Designing a nanobody against a DUF4440 domain-containing protein

The target is a DUF4440 domain-containing protein from Actinomycetota: MDATAGIHEGNEKFKRAVREADSATPPSLYTRDGKILPPNADAVSGSDSIADFWESFFELGITEARPVTQEVIPMGEYALEVGEFSVFSKDDLVDRGKIMVLWKKEDGVWKMHRDTWNSSVPLPEP

The starting nanobody, numbered sequentially along its chain, is: QVQLQESGGGLVQAGGSLRLSCAASGQDDSIRLYGWFRQAPGKEREFVALITRSGKYTYYADSVQGRFTISRDNAETTVYLQMNSLKPEDTAVYYCAAALNYRLLITGLVDYWGQGTQVTVSS

Structure prediction before any mutation:
């Protein structure tokens, strides 16, 4: 499976996990040594910590995530995805921003190796 | 609709402790977050602490990390802020807040506010 198709499949699985508030599946979408690199927080690694990170995300009221891939740069066993995201609480747009995710083909399956994003919503003025 | 009522404010000496309470009443099953903000004289209202509805996840402003503890009593609809090692800089009106999602961490928007309770820390 080429990188673009693999990334699409992985993103669809992630979207479903968010809609279902499923914190158990997301660790399997990352490589064995994959990391989440969230804004304003320490990096997250390891299956239990990755599950806990996404559970906290669902508990913050998010019910839907919509990654939109804009660019895929394949580099052999790796691929760089650049794109945008939006996240919702029911019908309310809560956040939007940019993603840059390094994917890696692991045991024939494209998985997230370094998962990073940041918001495009301006900080509130003091 | 949700109504928030704070209590437990007062005057305390520096180094002392206070526990604030916030009773939440009414119905809005979409609420996911409860928290505390504060506003010192002449300053903007600022984030203090946040807890998820389940009570499992908590978040703190850097200025209070390690000194304040937010908690929630699942048997009651009450949110607490335990404030230890208080400093004169903690003097403020403290507001209970409730929100539908983490937008408050991004934009500062809160869906429900309490009336506020005064905390004064004397040197």
């Amino acid at each position: 499976m080429d990188a673009t198709a693999g990334i699409h499949e992985g993103n669809e699985k992630f979207k479903r996990a968010v809609r279902e508030a499923d914190s158990a599946t997301p660790p399997s979408l990352y490589t064995r040594d994959g990391k989440i690199l969230p804004p304003n927080a320490d990096a997250v690694s390891g299956s239990d910590s990755i599950a806990d990170f996404w559970e906290s995300f669902f508990e913050l009221g998010i019910t839907e995530a919509r990654p939109v891939t804009q660019e895929v740069i394949p580099m052999g066993e790796y691929a760089l995805e650049v794109g945008e995201f939006s996240v919702f609480s029911k019908d309310d747009l809560v956040d939007r921003g940019k993603i840059m995710v390094l994917w890696k083909k692991e045991d024939g399956v494209w998985k997230m190796h370094r998962d990073t994003w940041n918001s495009s919503v301006p900080l509130p003025e003091p | 609709q949700v109504q928030l009522q704070e209590s437990g404010g007062g005057l305390v000496q520096a180094g002392g402790s206070l526990r604030l309470s916030c009773a939440a009443s009414g119905q809005d099953d979409s609420i996911r977050l409860y928290g505390w903000f504060r506003q010192a004289p002449g300053k903007e209202r600022e984030f203090v602490a946040l807890i998820t509805r389940s009570g499992k996840y908590t978040y703190y402003a850097d200025s209070v990390q390690g000194r304040f503890t937010i908690s929630r009593d699942n048997a009651e609809t009450t949110v607490y802020l335990q404030m230890n090692s208080l400093k004169p800089e903690d003097t403020a009106v403290y507001y209970c807040a409730a929100a539908l999602n983490y937008r408050l961490l991004i934009t500062g928007l809160v869906d429900y506010w309490g009336q506020g309770t005064q905390v004064t820390v004397s040197s």

All structures and changes in binding described here are computed, and none has been checked by experiment.

Round 1. The edit L33V shortens the binder's Leu33, a CDR1 residue resting against target Leu60. The variant ranks far lower than the starting design, which remains the reference. No reliable pose emerges, so the cause is uncertain, though valine may not reach Leu60 well in this setting.

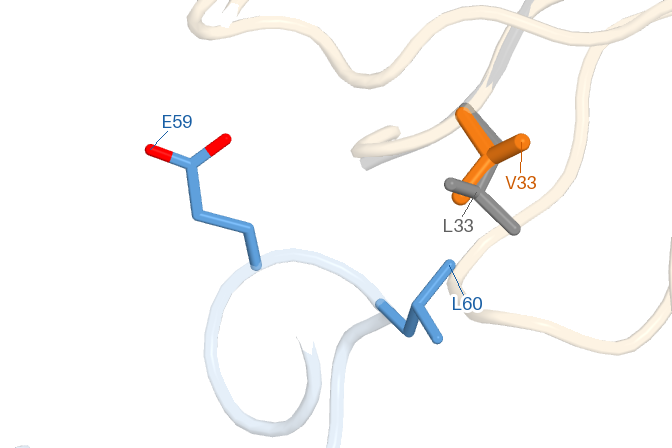
L33V superposed near target Glu59 and Leu60, with the old side chain gray, the new one orange and target residues blue. Throughout, dashed lines are the polar contacts of just the one model drawn; a bond that most other predictions lack is treated as absent in the text.

Round 2. K56R, N101S and T107S come together. In CDR2, Lys56 forms a salt bridge with target Glu55. In CDR3, Asn101 lies against target Gly61, Ser89 and Val94, while Thr107 grazes target Val121 and Pro124. Predicted binding is much weaker, and the edits are dropped. The variant has no dependable pose, and no single edit can be blamed.

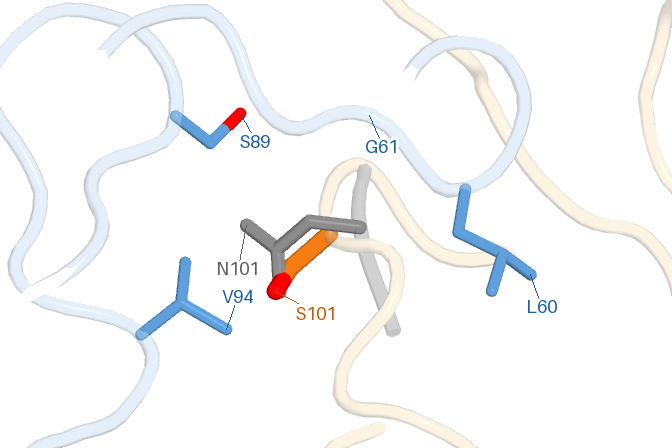
N101S superposed near target Leu60, Gly61, Ser89 and Val94.

Round 3. L100P replaces a CDR3 leucine that only brushes target Gly61 and Ser89. The design ranks higher and becomes the reference. Proline adds a faint touch on target Leu60, while binder Ser30 loses its hydrogen bond to target Lys90. These contacts hardly explain the gain; proline may instead stiffen the loop in a useful shape.

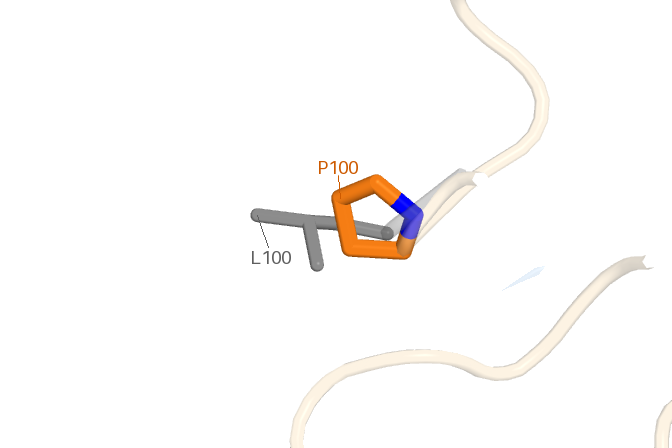
L100P, with no target residue close enough to draw.

Round 4. The edits are S54T, N101H and Y102F. Binder Ser54 hydrogen-bonds to target Glu59, and binder Asn101 to target Ser89. Binder Tyr102 sits against target Phe57, Leu60, Ile62 and Val94, with a backbone hydrogen bond to Leu60. The set is predicted to be very harmful and is discarded. No trustworthy pose results. Added bulk at 54 or 101, or the missing hydroxyl at 102, could be responsible.

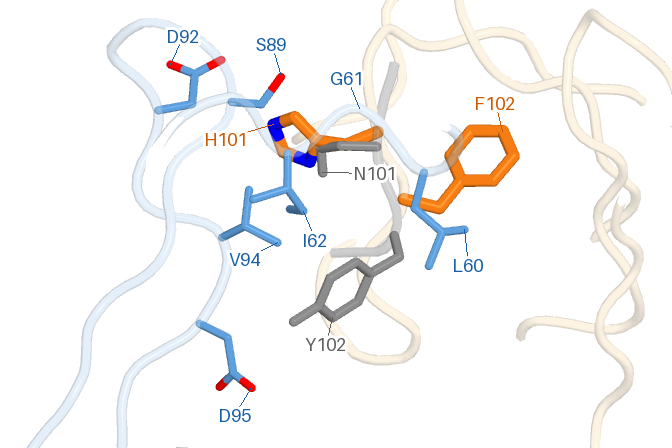
Y102F and N101H near target Leu60, Gly61, Ile62, Ser89, Asp92, Val94 and Asp95.

Round 5. R32A, L33V and V110A each shrink a binder side chain. Arg32 skims target Glu59, Leu33 leans on target Leu60, and Val110 has no lasting target contact. Predicted binding is stronger, and this becomes the reference. Val33 keeps the Leu60 contact, Ala32 lightly touches target Glu59, Leu60 and Gly61, and binder Arg103 now packs against target Val94. Since L33V alone fared badly in round 1, its effect seems to depend on its surroundings, perhaps Ala32 or Pro100.

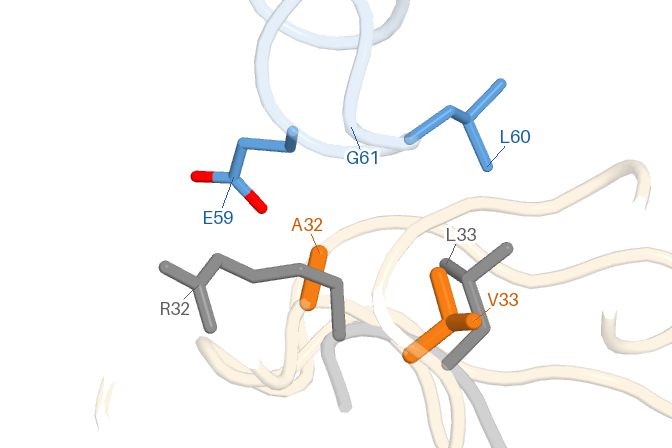
L33V and R32A near target Glu59, Leu60 and Gly61.

Round 6. A32R, V33L and P100L restore the original binder residues. Ala32 and Pro100 sit lightly beside target Leu60 and Gly61, and Val33 rests on Leu60. The variant ranks far lower, so the reference stands. Leu33 still meets Leu60, but Arg32 and Leu100 do not, and binder Arg103 moves its hydrogen bond from the backbone of target Val94 to that of Leu93. The compact residues probably fit better as a group, and Ala110 without them is not enough.

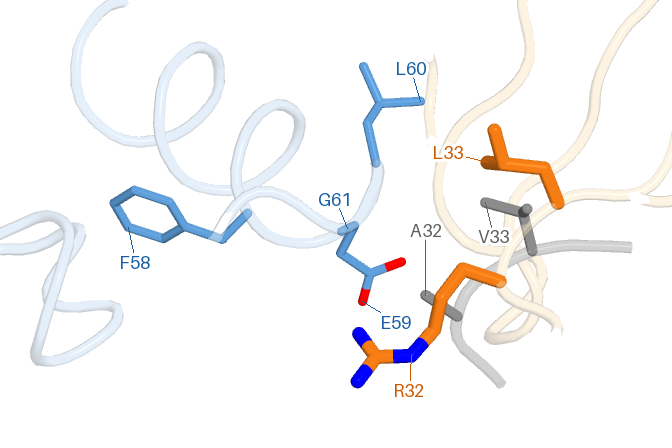
A32R and V33L near target Phe58, Glu59, Leu60 and Gly61.

Round 7. L109N makes polar a CDR3 position that has no persistent contact with the target. The ranking is essentially unchanged, and the edit is not adopted here. Asn109 also stays clear of the target, which may explain the tolerance, although binder Arg103 loses its hydrogen bond to the backbone of target Val94.

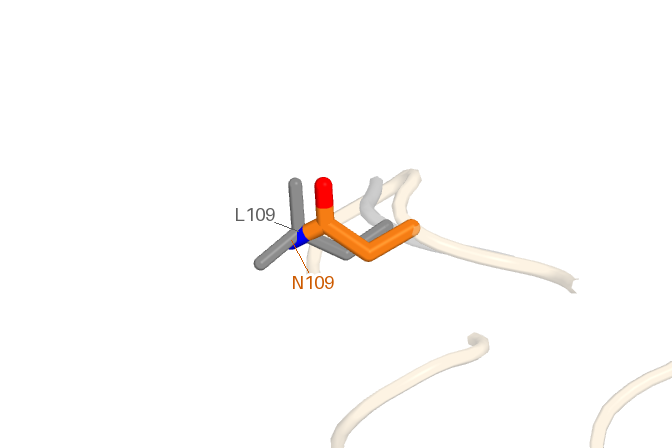
L109N, with no target residue close enough to draw.

Round 8. K56N removes the charge of binder Lys56, which pairs with Asp52 and Glu55 on a target helix. Predicted binding becomes much weaker, and lysine stays. Asn56 makes no stable contact and the nanobody shifts, losing the hydrogen bonds from its Tyr57 to target Glu55 and from its Asn101 to target Ser89. The long, positive side chain appears to anchor the whole pose.

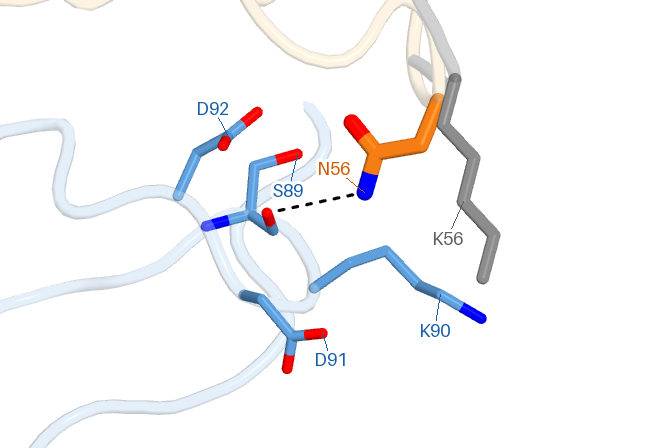
K56N with the two binders superposed, showing target Ser89, Lys90, Asp91 and Asp92.

Round 9. D29P changes a CDR1 aspartate that does not regularly touch the target. The edit is predicted to be harmless but brings no gain, so the reference is retained. Pro29 likewise stays off the interface, suggesting that neither charge nor flexibility matters much here.

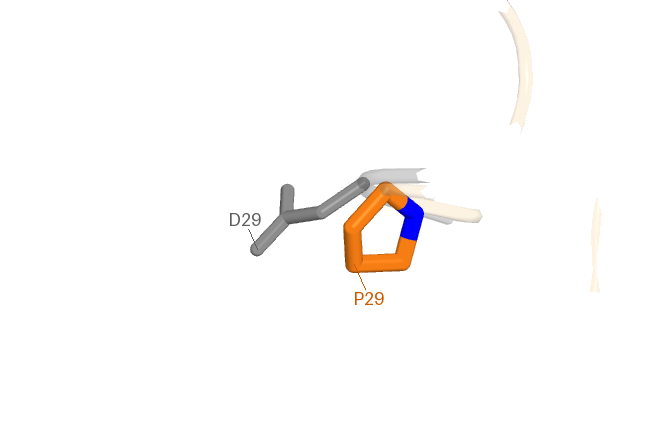
D29P, with no target residue close enough to draw.

Round 10. T52H, Y57D and Y102S alter central binder residues. Thr52 hydrogen-bonds to target Glu59. Tyr57 lies along target Asp52, Glu55, Ser56 and Glu59, hydrogen-bonding to Asp52 and Glu55, while Tyr102 covers target Leu60, Ile62 and Val94. This variant ranks far below the reference and is set aside. It finds no convincing pose. Lost aromatic packing and a negative charge facing an acidic helix are plausible causes, but the edits cannot be separated.

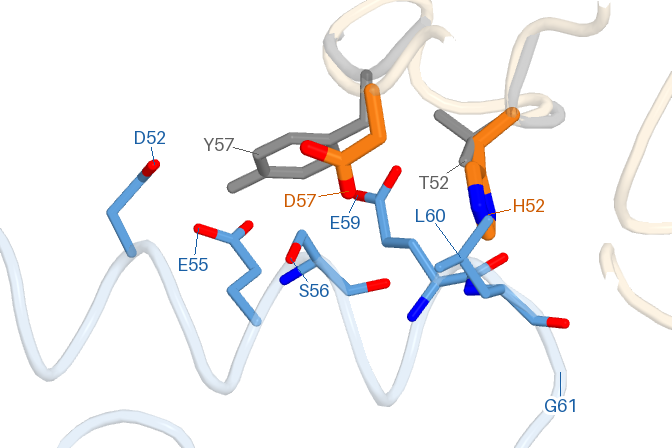
Y57D and T52H superposed near target Asp52, Glu55, Ser56, Glu59, Leu60 and Gly61.

Round 11. K56S, P100T and R103W are combined. Binder Lys56 pairs with target Asp52 and Glu55, and binder Pro100 grazes target Leu60, Gly61 and Ser89. Binder Arg103 packs against target Val94, hydrogen-bonds to its backbone and forms a salt bridge with target Asp95. Together the edits are predicted to be very harmful, and none is kept. The pose is unresolved. Given round 8, losing Lys56 might suffice, so little is learned about the other positions.

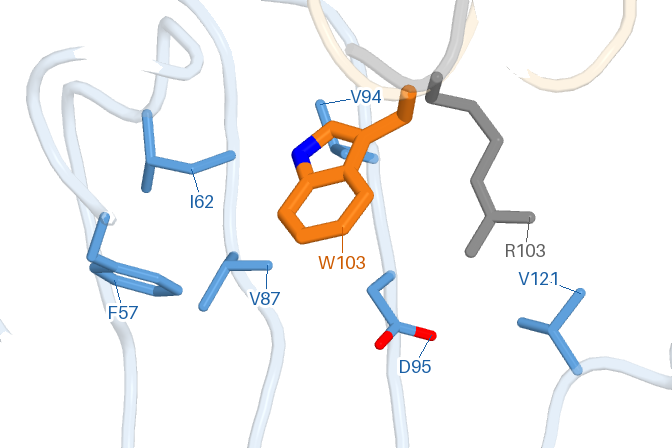
R103W superposed near target Phe57, Ile62, Val87, Val94, Asp95 and Val121.

Round 12. K56Y puts an aromatic ring in place of the binder lysine that bridges to target Asp52 and Glu55. Much weaker binding is predicted, leaving the reference in place. No credible pose is found. With round 8, this suggests that neither a small nor a large neutral side chain can stand in for the positive charge.

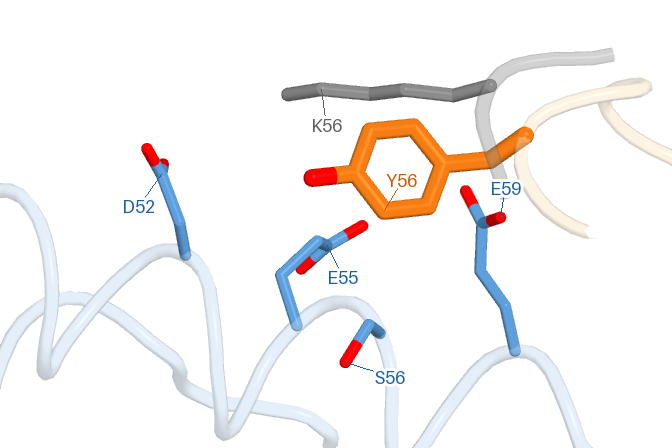
K56Y near target Asp52, Glu55, Ser56 and Glu59.

Round 13. The edits are S30T, Y102R and R103D. Binder Ser30 just reaches target Lys90, binder Tyr102 lies on target Leu60, Ile62 and Val94, and binder Arg103 engages target Val94 and Asp95. The design ranks far lower and is not carried forward. Its placement on the target is uncertain. Arg102 would bring charge to a hydrophobic patch and Asp103 could repel target Asp95, though neither is tested alone.

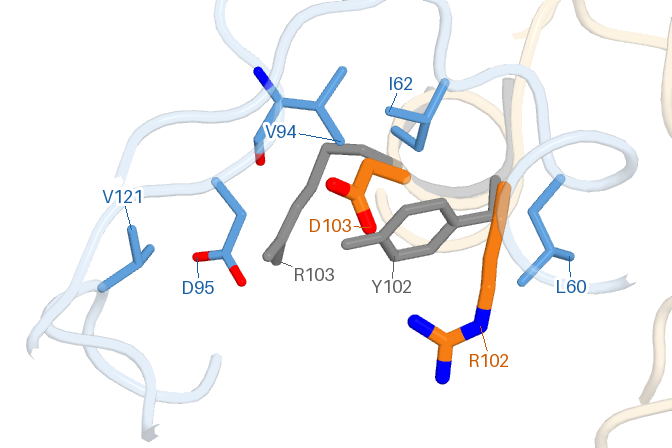
Y102R and R103D superposed near target Leu60, Ile62, Val94, Asp95 and Val121.

Round 14. V33N replaces the binder valine resting on target Leu60 with a polar residue of similar size. Predicted binding is weaker, so valine remains. Asn33 still packs against Leu60 and adds a hydrogen bond to its backbone. Binder Glu44 meets target Pro126, and binder Arg103 trades its hydrogen bond to the backbone of target Val94 for one to Leu93. The new bond at position 33 may not repay the cost of burying an amide beside leucine.

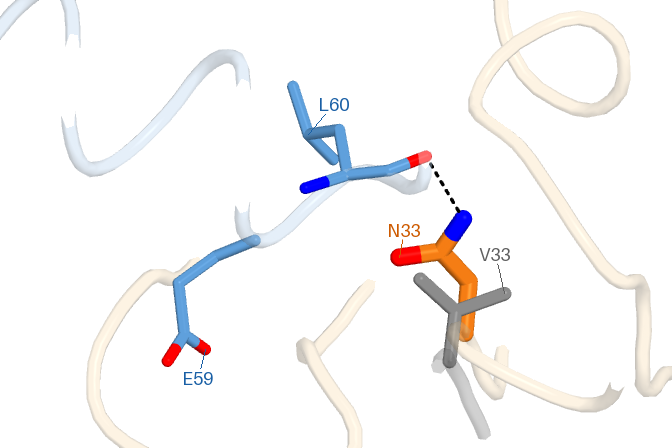
V33N near target Glu59 and Leu60.

Round 15. S30D, L104R and L109N are made together. In CDR1, Ser30 only brushes target Lys90; in CDR3, Leu104 and Leu109 have no sustained target contact. The set is predicted to be helpful and becomes the reference. Asp30 forms a salt bridge with Lys90 and Arg104 with target Asp92, which also gains a hydrogen bond from binder Asn101. Asn109 remains off the interface and made little difference alone in round 7. The complementary charges therefore probably supply the gain, in unknown shares.

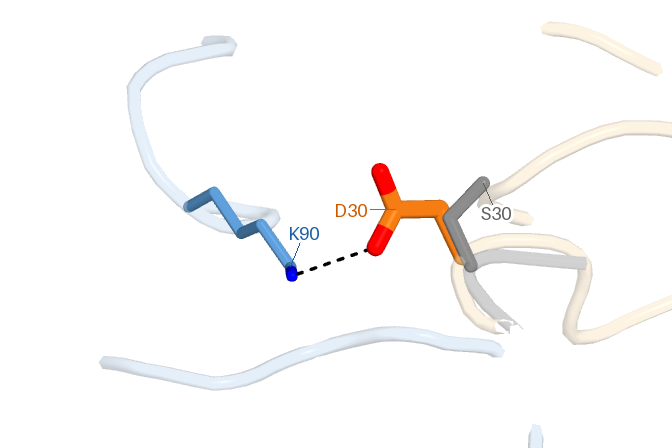
S30D near target Lys90.

The design from round 15 is the best overall and ranks far higher than the start, with a confidently predicted interface. It carries S30D, R32A, L33V, L100P, L104R, L109N and V110A: QVQLQESGGGLVQAGGSLRLSCAASGQDDDIAVYGWFRQAPGKEREFVALITRSGKYTYYADSVQGRFTISRDNAETTVYLQMNSLKPEDTAVYYCAAAPNYRRLITGNADYWGQGTQVTVSS

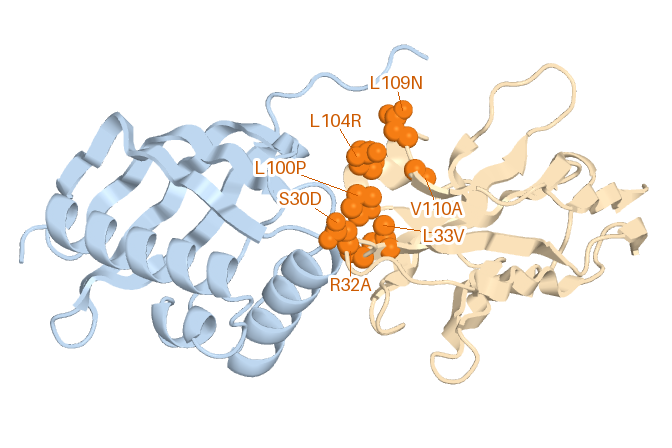
The whole final complex, with the target pale blue, the binder pale orange and side chains that differ from the start as orange spheres.

Against the target's acidic helix, the predictions favor a binder with lysine at 56 to meet Asp52 and Glu55, tyrosine at 57 to lie along the surface, and small hydroxyl side chains at 52 and 54 to bond with Glu59. Lys56 has the most direct support, from edits made alone.

Around target Leu60 and Val94, they favor nonpolar packing from binder Val33, Tyr59, Tyr102 and the stem of Arg103, with Asn101 bonding to target Ser89 and Asp92. Binder Pro100 helps, and valine at 33 is favored only in the company of Ala32, Pro100 and Ala110. At the edge, the preferred design sets binder Asp30 against target Lys90 and binder Arg104 against target Asp92, while binder positions 29 and 109 tolerate the changes tried.

The predictions argue against a neutral residue at binder position 56, a polar amide at 33, and restoring the bulkier residues at 32, 33 and 100 together. They also advise caution at 52, 54, 57 and 101 to 103, although those positions are changed only in combinations.